Designing a nanobody against VapC36

The target is ribonuclease VapC36 from Mycobacterium tuberculosis: MIVDTSAVVALVQGERPHATLVAAALAGAHSPVMSAPTVAECLIVLTARHGPVARTIFERLRSEIGLSVSSFTAEHAAATQRAFLRYGKGRHRAALNFGDCMTYATAQLGHQPLLAVGNDFPQTDLEFRGVVGYWPGVA

The starting nanobody, numbered sequentially along its chain, is: QVQLVESGGGLVRTGGSLRLSCAASGSASGMLYVKWYRQAPGLQREWIATIVSDSAASYASSVEGRFTGSRENEETVYLYLNNLEPEDTAVYYCEVYVLFEFESYWGQGTQVTVSS

Co-folded model of the target and the binder:
């Protein structure tokens, strides 16, 4: 299962009902994975909320959920461009941003379902395992 | 059910020191982080520190260099308040986030009063 930044943020922030639903999806998952650039995005997002300790928070969460980190290759970079052309912001109603396109590429090339929070990825051809709905901090 | 006990507040002269504690009971271990806040009369609650471990803490600029957090164990976090000034007078609160309970727990607050 490929994990997006939005799912990790929901867990760390305790955002209900999203945190509970994300945790339930993880309990049914085999080997949750986040690609290296998605980890970098996640750390920057968490740093904006928690400051420099964000890395320690992330590492403790990663240990608790058994989250592994995968490499991001030139093949993933090419797939990122294809994802943007098909589903990108300004091109499609899914409106994937740059980070979303990298997560999309990881899930597509790995033939794995995606765990995320929000409305963007459900409008793609990925197998979605996440949470759809409104949360004031996401808009 | 997690219960928080904040303690260590009191009356102190300018330049003095206090040690605040935030102790959780009933927790199975899972405190991801502890945040400290304060609220002075007539002001909004202000974030002042986030404590994750002895080597991982961050502070608001208003208290950096004077306040130091440490984690005693899985259930107890300290905040050392040094070189206190009258402007530090406030009710101090801890917020504990426990992973997988998806709840933040708050104490009732401990009063710190700094006299000139």
């Amino acid at each position: 299962m490929i994990v997006d930044t939005s799912a990790v943020v929901a867990l760390v922030q305790g955002e209900r009902p999203h945190a509970t639903l994300v945790a339930a999806a993880l309990a049914g998952a085999h080997s949750p994975v986040m690609s290296a650039p998605t980890v970098a995005e996640c750390l920057i997002v968490l740093t904006a909320r928690h400051g420099p300790v964000a890395r320690t928070i992330f590492e403790r969460l990663r240990s608790e959920i058994g989250l592994s980190v995968s490499s991001f290759t030139a093949e993933h970079a090419a797939a990122t461009q294809r994802a943007f052309l098909r589903y990108g912001k300004g091109r499609h109603r899914a409106a994937l941003n740059f980070g979303d396109c990298m997560t999309y590429a990881t899930a597509q090339l790995g033939h794995q379902p995606l765990l995320a929070v929000g409305n963007d990825f459900p409008q793609t051809d990925l197998e979605f395992r996440g949470v759809v709905g409104y949360w004031p901090g996401v808009a | 059910q997690v219960q928080l006990v904040e303690s260590g507040g009191g009356l102190v002269r300018t330049g003095g020191s206090l040690r605040l504690s935030c102790a959780a009971s009933g927790s199975a271990s899972g405190m991801l982080y502890v945040k400290w806040y304060r609220q002075a009369p007539g002001l909004q609650r202000e974030w002042i520190a986030t404590i994750v471990s002895d080597s991982a803490a961050s502070y608001a600029s208003s208290v950096e260099g004077r306040f130091t957090g440490s984690r005693e164990n899985e259930e107890t976090v300290y905040l050392y308040l040094n070189n206190l000034e009258p402007e530090d007078t406030a009710v101090y609160y801890c917020e504990v986030y426990v992973l997988f309970e998806f709840e933040s727990y708050w104490g009732q607050g401990t009063q710190v009063t700094v006299s000139s």

Every structure and every effect on binding described here comes from computation, with no experiment behind it.

Trial 1. Problem: Which way does T50I, in the binder's CDR2, shift predicted affinity? Solution: Upward; affinity likely rises. Threonine and isoleucine both rest against V53 on a target helix. Isoleucine replaces a hydroxyl with extra hydrocarbon, which probably suits the nonpolar valine better. This design becomes the parent, the running best on which the next trial builds.

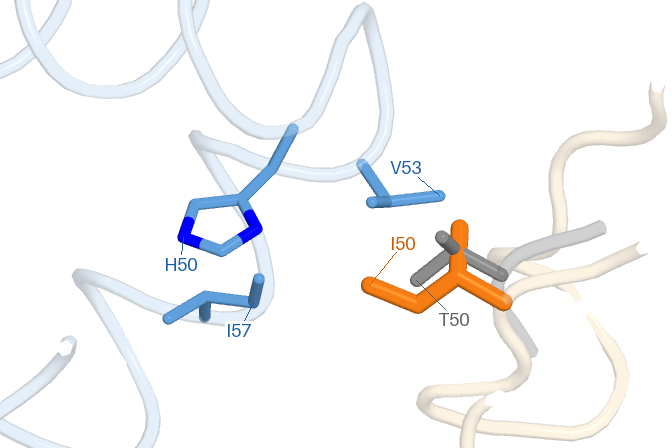
T50I beside target H50, V53 and I57, with the old side chain gray, the new one orange and target residues blue. Throughout, dashed lines are the polar contacts of just the one model drawn; the text goes by what most predictions agree on, which may be fewer bonds.

Trial 2. Problem: Compared with the parent, do Y33R, A56T and F102L improve predicted binding? Solution: No, it declines sharply, and no reliable complex emerges. In the parent, Y33 lies against target H50 and I57, A56 touches target T56, and F102 covers target L11, A19, T20 and A23. Giving up two aromatic rings on largely nonpolar surfaces may be the cost, though the swaps cannot be judged separately. The parent stays.

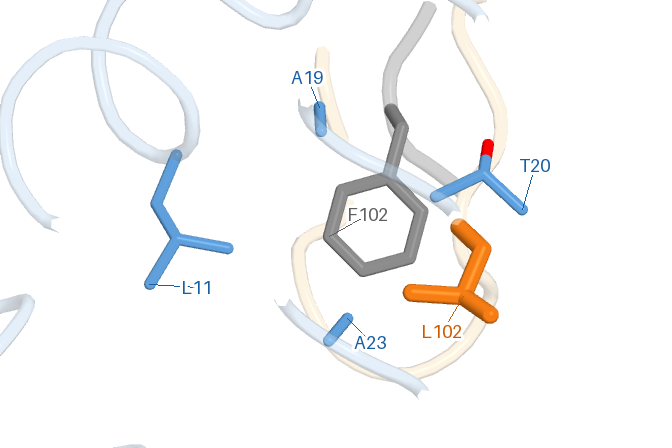
F102L near target L11, A19, T20 and A23.

Trial 3. Problem: Is modelled binding lower or higher after S29G, A56Y, Y97K and F100L? Solution: Much lower, with no convincing placement on the target. The parent's Y97 hydrogen-bonds to the backbone of target L11 and G14 and nestles against V12, Q13 and G14, a fit that flexible, charged lysine is unlikely to reproduce. Binder A56 and F100 also touch the target, unlike S29, so the blame may be shared. All four swaps are discarded.

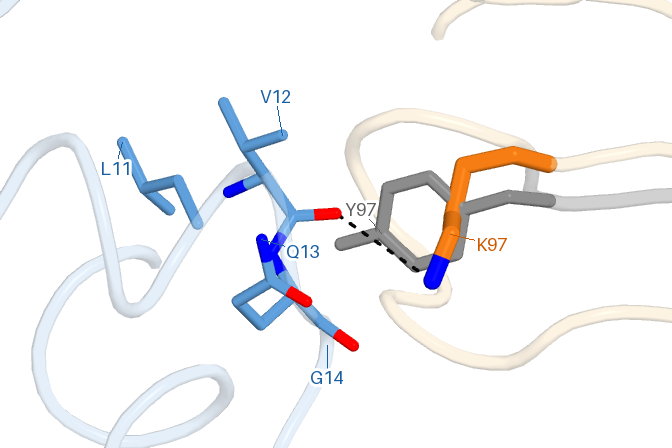
Y97K near target L11, V12, Q13 and G14.

Trial 4. Problem: Are S53D, A56E and E103R together a predicted gain or loss? Solution: Seemingly a gain. Binder S53 only grazes target T56, whereas D53 forms a salt bridge with target R60. Binder E56 turns a simple contact with target T56 into a hydrogen bond, and binder K35 gains one to target H50. These gains may outweigh the losses: R103 puts a like charge beside target R16 where E103 had a salt bridge, binder M31 and E74 lose their bonds to R60, and Y97 loses its bond to G14. All three swaps carry forward.

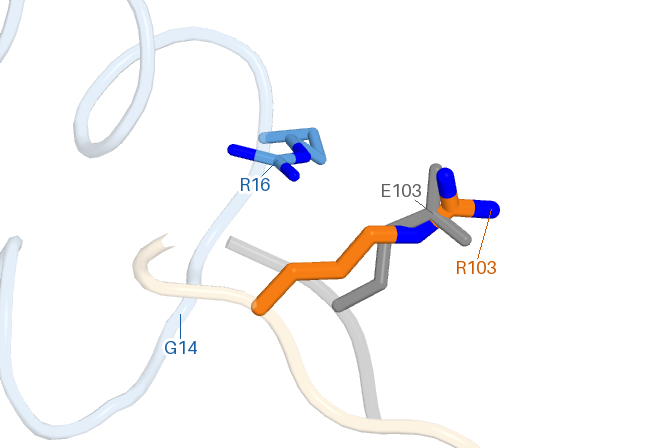
E103R beside target G14 and R16.

Trial 5. Problem: Which way do L99V, E101Y, F102S and R103W, all in CDR3, move expected affinity? Solution: Steeply downward, and the binder's position becomes uncertain. In the parent, L99 meets target R60, L61 and E64, while F102 covers target L11, A23, L61 and I65. Shrinking both plausibly leaves this hydrophobic patch unfilled. The other swaps, at the noncontacting E101 and at R103 beside target R16, could also contribute. The parent is retained.

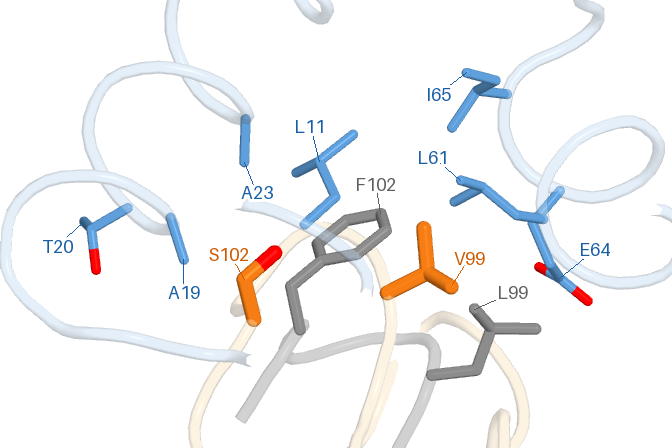
F102S and L99V near target L11, A23, L61, E64 and I65.

Trial 6. Problem: Does the V52L and F100I version improve on the parent's computed binding? Solution: Yes, it improves. Binder V52 touches target V53, T56 and I57, while L52 keeps only the first two. At binder position 100, either residue merely brushes target E64. Leucine may sit more snugly on the helix, but the contacts do not explain the gain. Both swaps are kept.

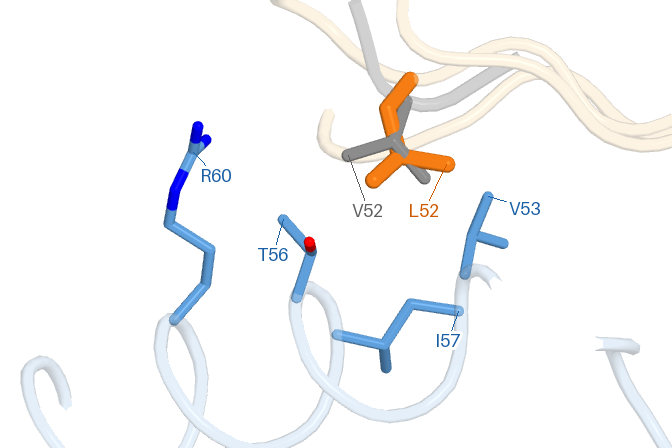
V52L beside target V53, T56, I57 and R60.

Trial 7. Problem: Is predicted binding lower or higher after L32D, I50Q, S58N and R103K? Solution: Far lower, with no dependable binding mode. The parent's L32 leans on target I57 and R60, and its I50 on target H50 and V53, so making both polar may weaken the hydrophobic contact. The other two swaps are chemically milder, at S58, which skims the target, and R103, beside target R16. None is adopted.

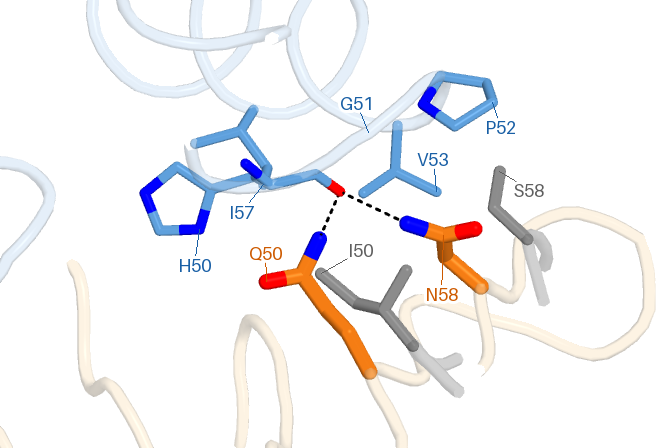
I50Q and S58N near target H50, G51, P52, V53 and I57.

Trial 8. Problem: Is Y97N a gain or a loss for modelled binding? Solution: Seemingly a loss. The binder's tyrosine hydrogen-bonds to the backbone of target L11 and presses against L11 and V12. Asparagine finds a backbone hydrogen bond to V12 but gives up the packing. As this swap comes alone, it suggests that a hydrogen bond here cannot make up for the ring's bulk and reach. Y97 stays.

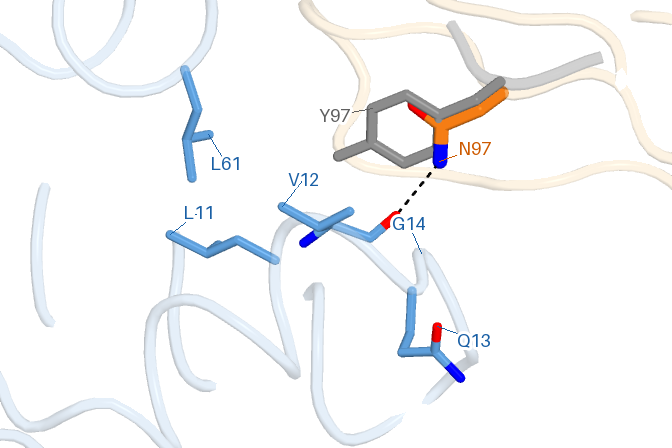
Y97N beside target L11, V12, Q13, G14 and L61.

Trial 9. Problem: In which direction do G30S, L32F, Y33W and S55G shift predicted affinity? Solution: Upward. Binder F32 keeps leucine's contacts with target I57 and R60, and W33 keeps tyrosine's with target H50 and I57. The larger side chains may cover these partners more fully. Binder positions 30 and 55 make no lasting contact before or after, while binder S104 now reaches target G14. No swap can claim sole credit, and all four join the parent.

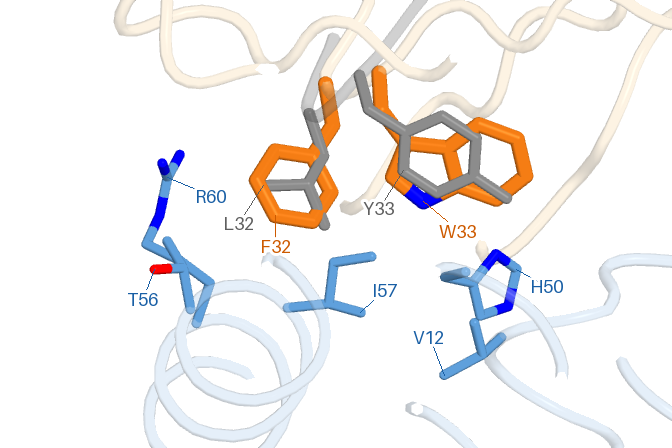
Y33W and L32F near target V12, H50, T56, I57 and R60.

Trial 10. Problem: Do I50L, A57K and R103E give better predicted binding than the parent? Solution: No, it declines. Binder L50 touches target H50 and V53 just as isoleucine does, and binder position 57 still only grazes V53. E103 even restores the salt bridge to target R16. Binder S58, however, loses a backbone hydrogen bond with target V53, so a subtly poorer CDR2 fit is one possible cause. The parent stands.

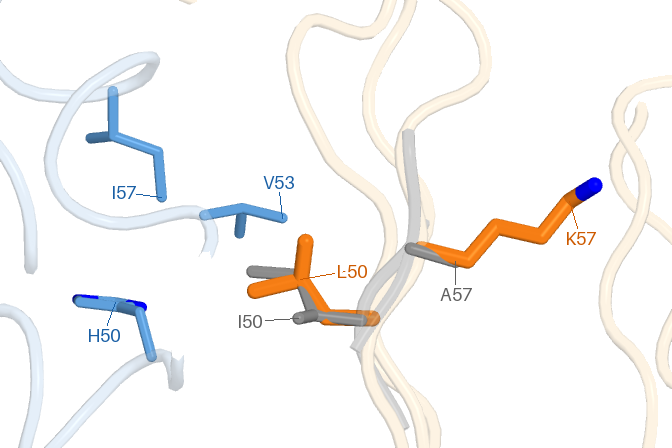
I50L and A57K near target H50, V53 and I57.

Trial 11. Problem: Is computed binding lower or higher after F32R and K35F? Solution: Lower. Binder R32 loses phenylalanine's hold on target I57 and R60. F35 lies against target H50 but cannot make lysine's hydrogen bonds to H50 and the R49 backbone. Nearby contacts also shuffle, with binder W33 and I50 leaving target H50 for R60 and I57, respectively. The missing hydrogen bonds may matter, though neither swap is isolated. Both are dropped.

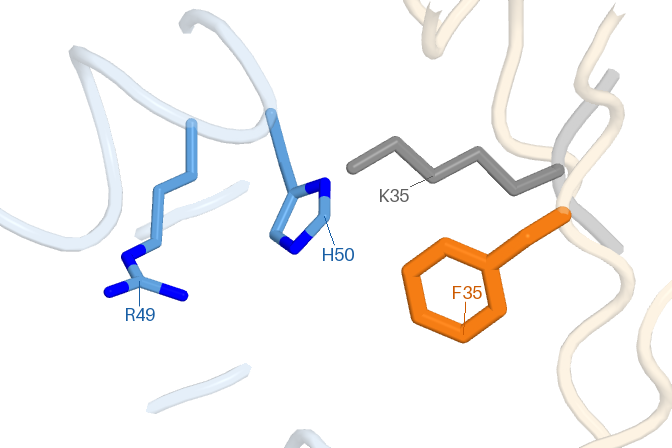
K35F beside target R49 and H50.

Trial 12. Problem: Do Y97F, L99R and R103K amount to an expected gain or loss? Solution: Seemingly a heavy loss, with no trustworthy complex. Phenylalanine lacks the hydroxyl that lets binder Y97 bond to the backbone of target L11. Arginine at binder position 99 brings a charge to a site flanked by target L61 and R60, albeit with E64 nearby. Either could hurt, while K103 preserves the existing charge. The parent is unchanged.

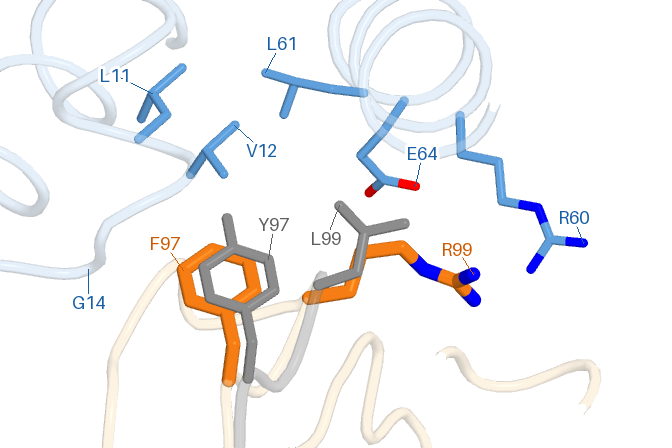
Y97F and L99R near target L11, V12, G14, R60, L61 and E64.

Trial 13. Problem: Which way do S58V and Y97L shift modelled affinity? Solution: Sharply downward, leaving the binder's placement in doubt. In the parent, S58 hydrogen-bonds to the backbone of target V53, and Y97 to that of target L11. Both swaps remove a hydroxyl, and leucine also forfeits the ring that meets target L11, V12 and G14. Hydrocarbon alone is probably a poor substitute. Neither swap is kept.

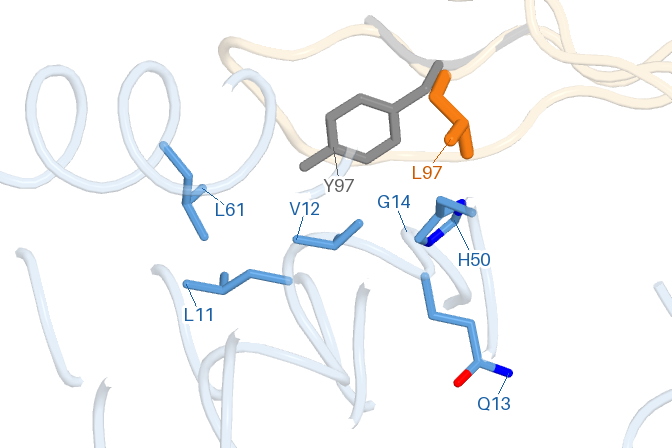
Y97L, laid onto the parent's pose, near target L11, V12, Q13, G14, H50 and L61.

Trial 14. Problem: Does the M31K, F32K, E56L and V98I version improve predicted binding? Solution: Yes, it improves. Binder L56 trades glutamate's hydrogen bond to target T56 for packing against both V53 and T56, plausibly a better match for that helix face. Binder positions 31 and 98 stay clear of the target. K32 loses contact, as R32 did in trial 11, so a ring there seems dispensable. Binder W33 shifts from target H50 to R60, and binder K35 exchanges its earlier hydrogen bonds for one to the backbone of target V12. All four swaps carry forward.

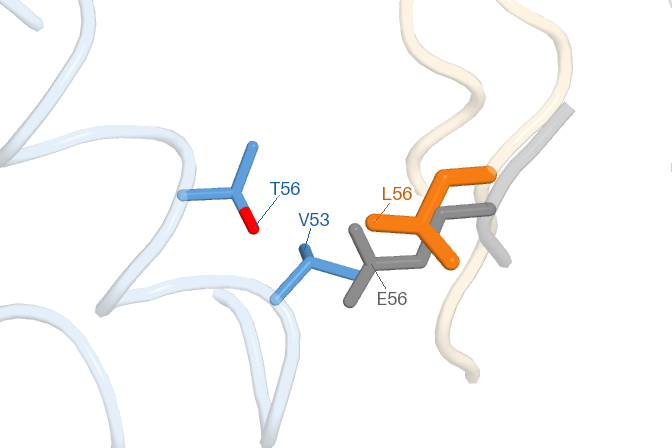
E56L beside target V53 and T56.

Trial 15. Problem: Is predicted binding lower or higher after L52V and R103E? Solution: Lower. Binder L52 rests on target T56, whereas the shorter valine only skims V53, T56 and I57. Binder L56 also loses its contact with T56, although binder I50 picks up target I57. E103 regains the salt bridge to target R16, yet, as in trial 10, the design falls behind. Looser CDR2 packing may be responsible. The parent is kept.

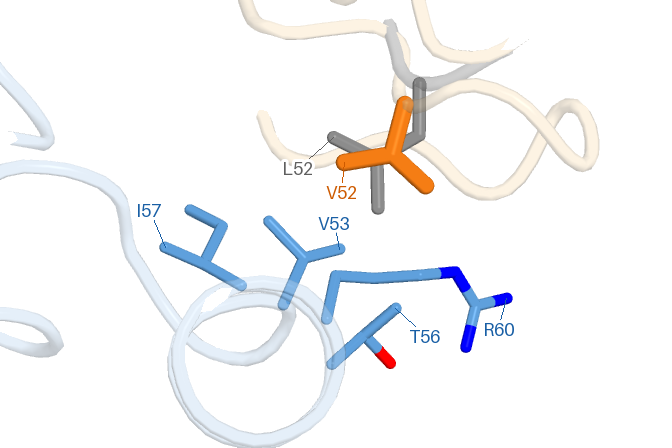
L52V beside target V53, T56, I57 and R60.

The best design comes from trial 14 and is predicted to bind far better than the start, with a confidently modelled interface: QVQLVESGGGLVRTGGSLRLSCAASGSASSKKWVKWYRQAPGLQREWIAIILDDGLASYASSVEGRFTGSRENEETVYLYLNNLEPEDTAVYYCEVYILIEFRSYWGQGTQVTVSS

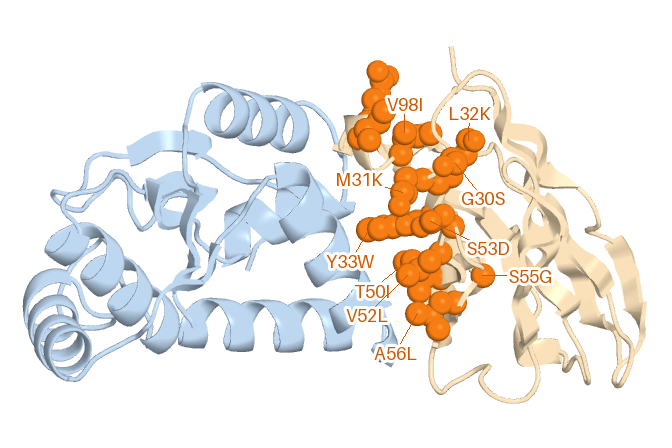
The whole final complex, with the target pale blue, the binder pale orange and side chains that differ from the start as orange spheres.

What does VapC36 want from a binder? Along the target's stretch from H50 to R60, the predictions favor sizeable nonpolar side chains, supplied by binder W33, I50, L52 and L56, with framework W47 against target R49 and H50. Acidic residues suit target R60, which pairs with binder D53 and D54. Binder L99 and F102 cover the patch around target L61, with F102 reaching L11, A23 and I65.

The predictions also favor hydrogen bonds to the target's backbone, made by binder K35, S58, Y97 and S104. Tyrosine at 97 offers both a ring and a hydroxyl, and every design that replaces it fares worse. Avoid shrinking binder positions 99 and 102, making 50 polar or putting a charge at 33 or 99, although these warnings rest on combined swaps. Finally, do not count on a salt bridge from binder position 103 to target R16, since neither design that restores it beats its parent.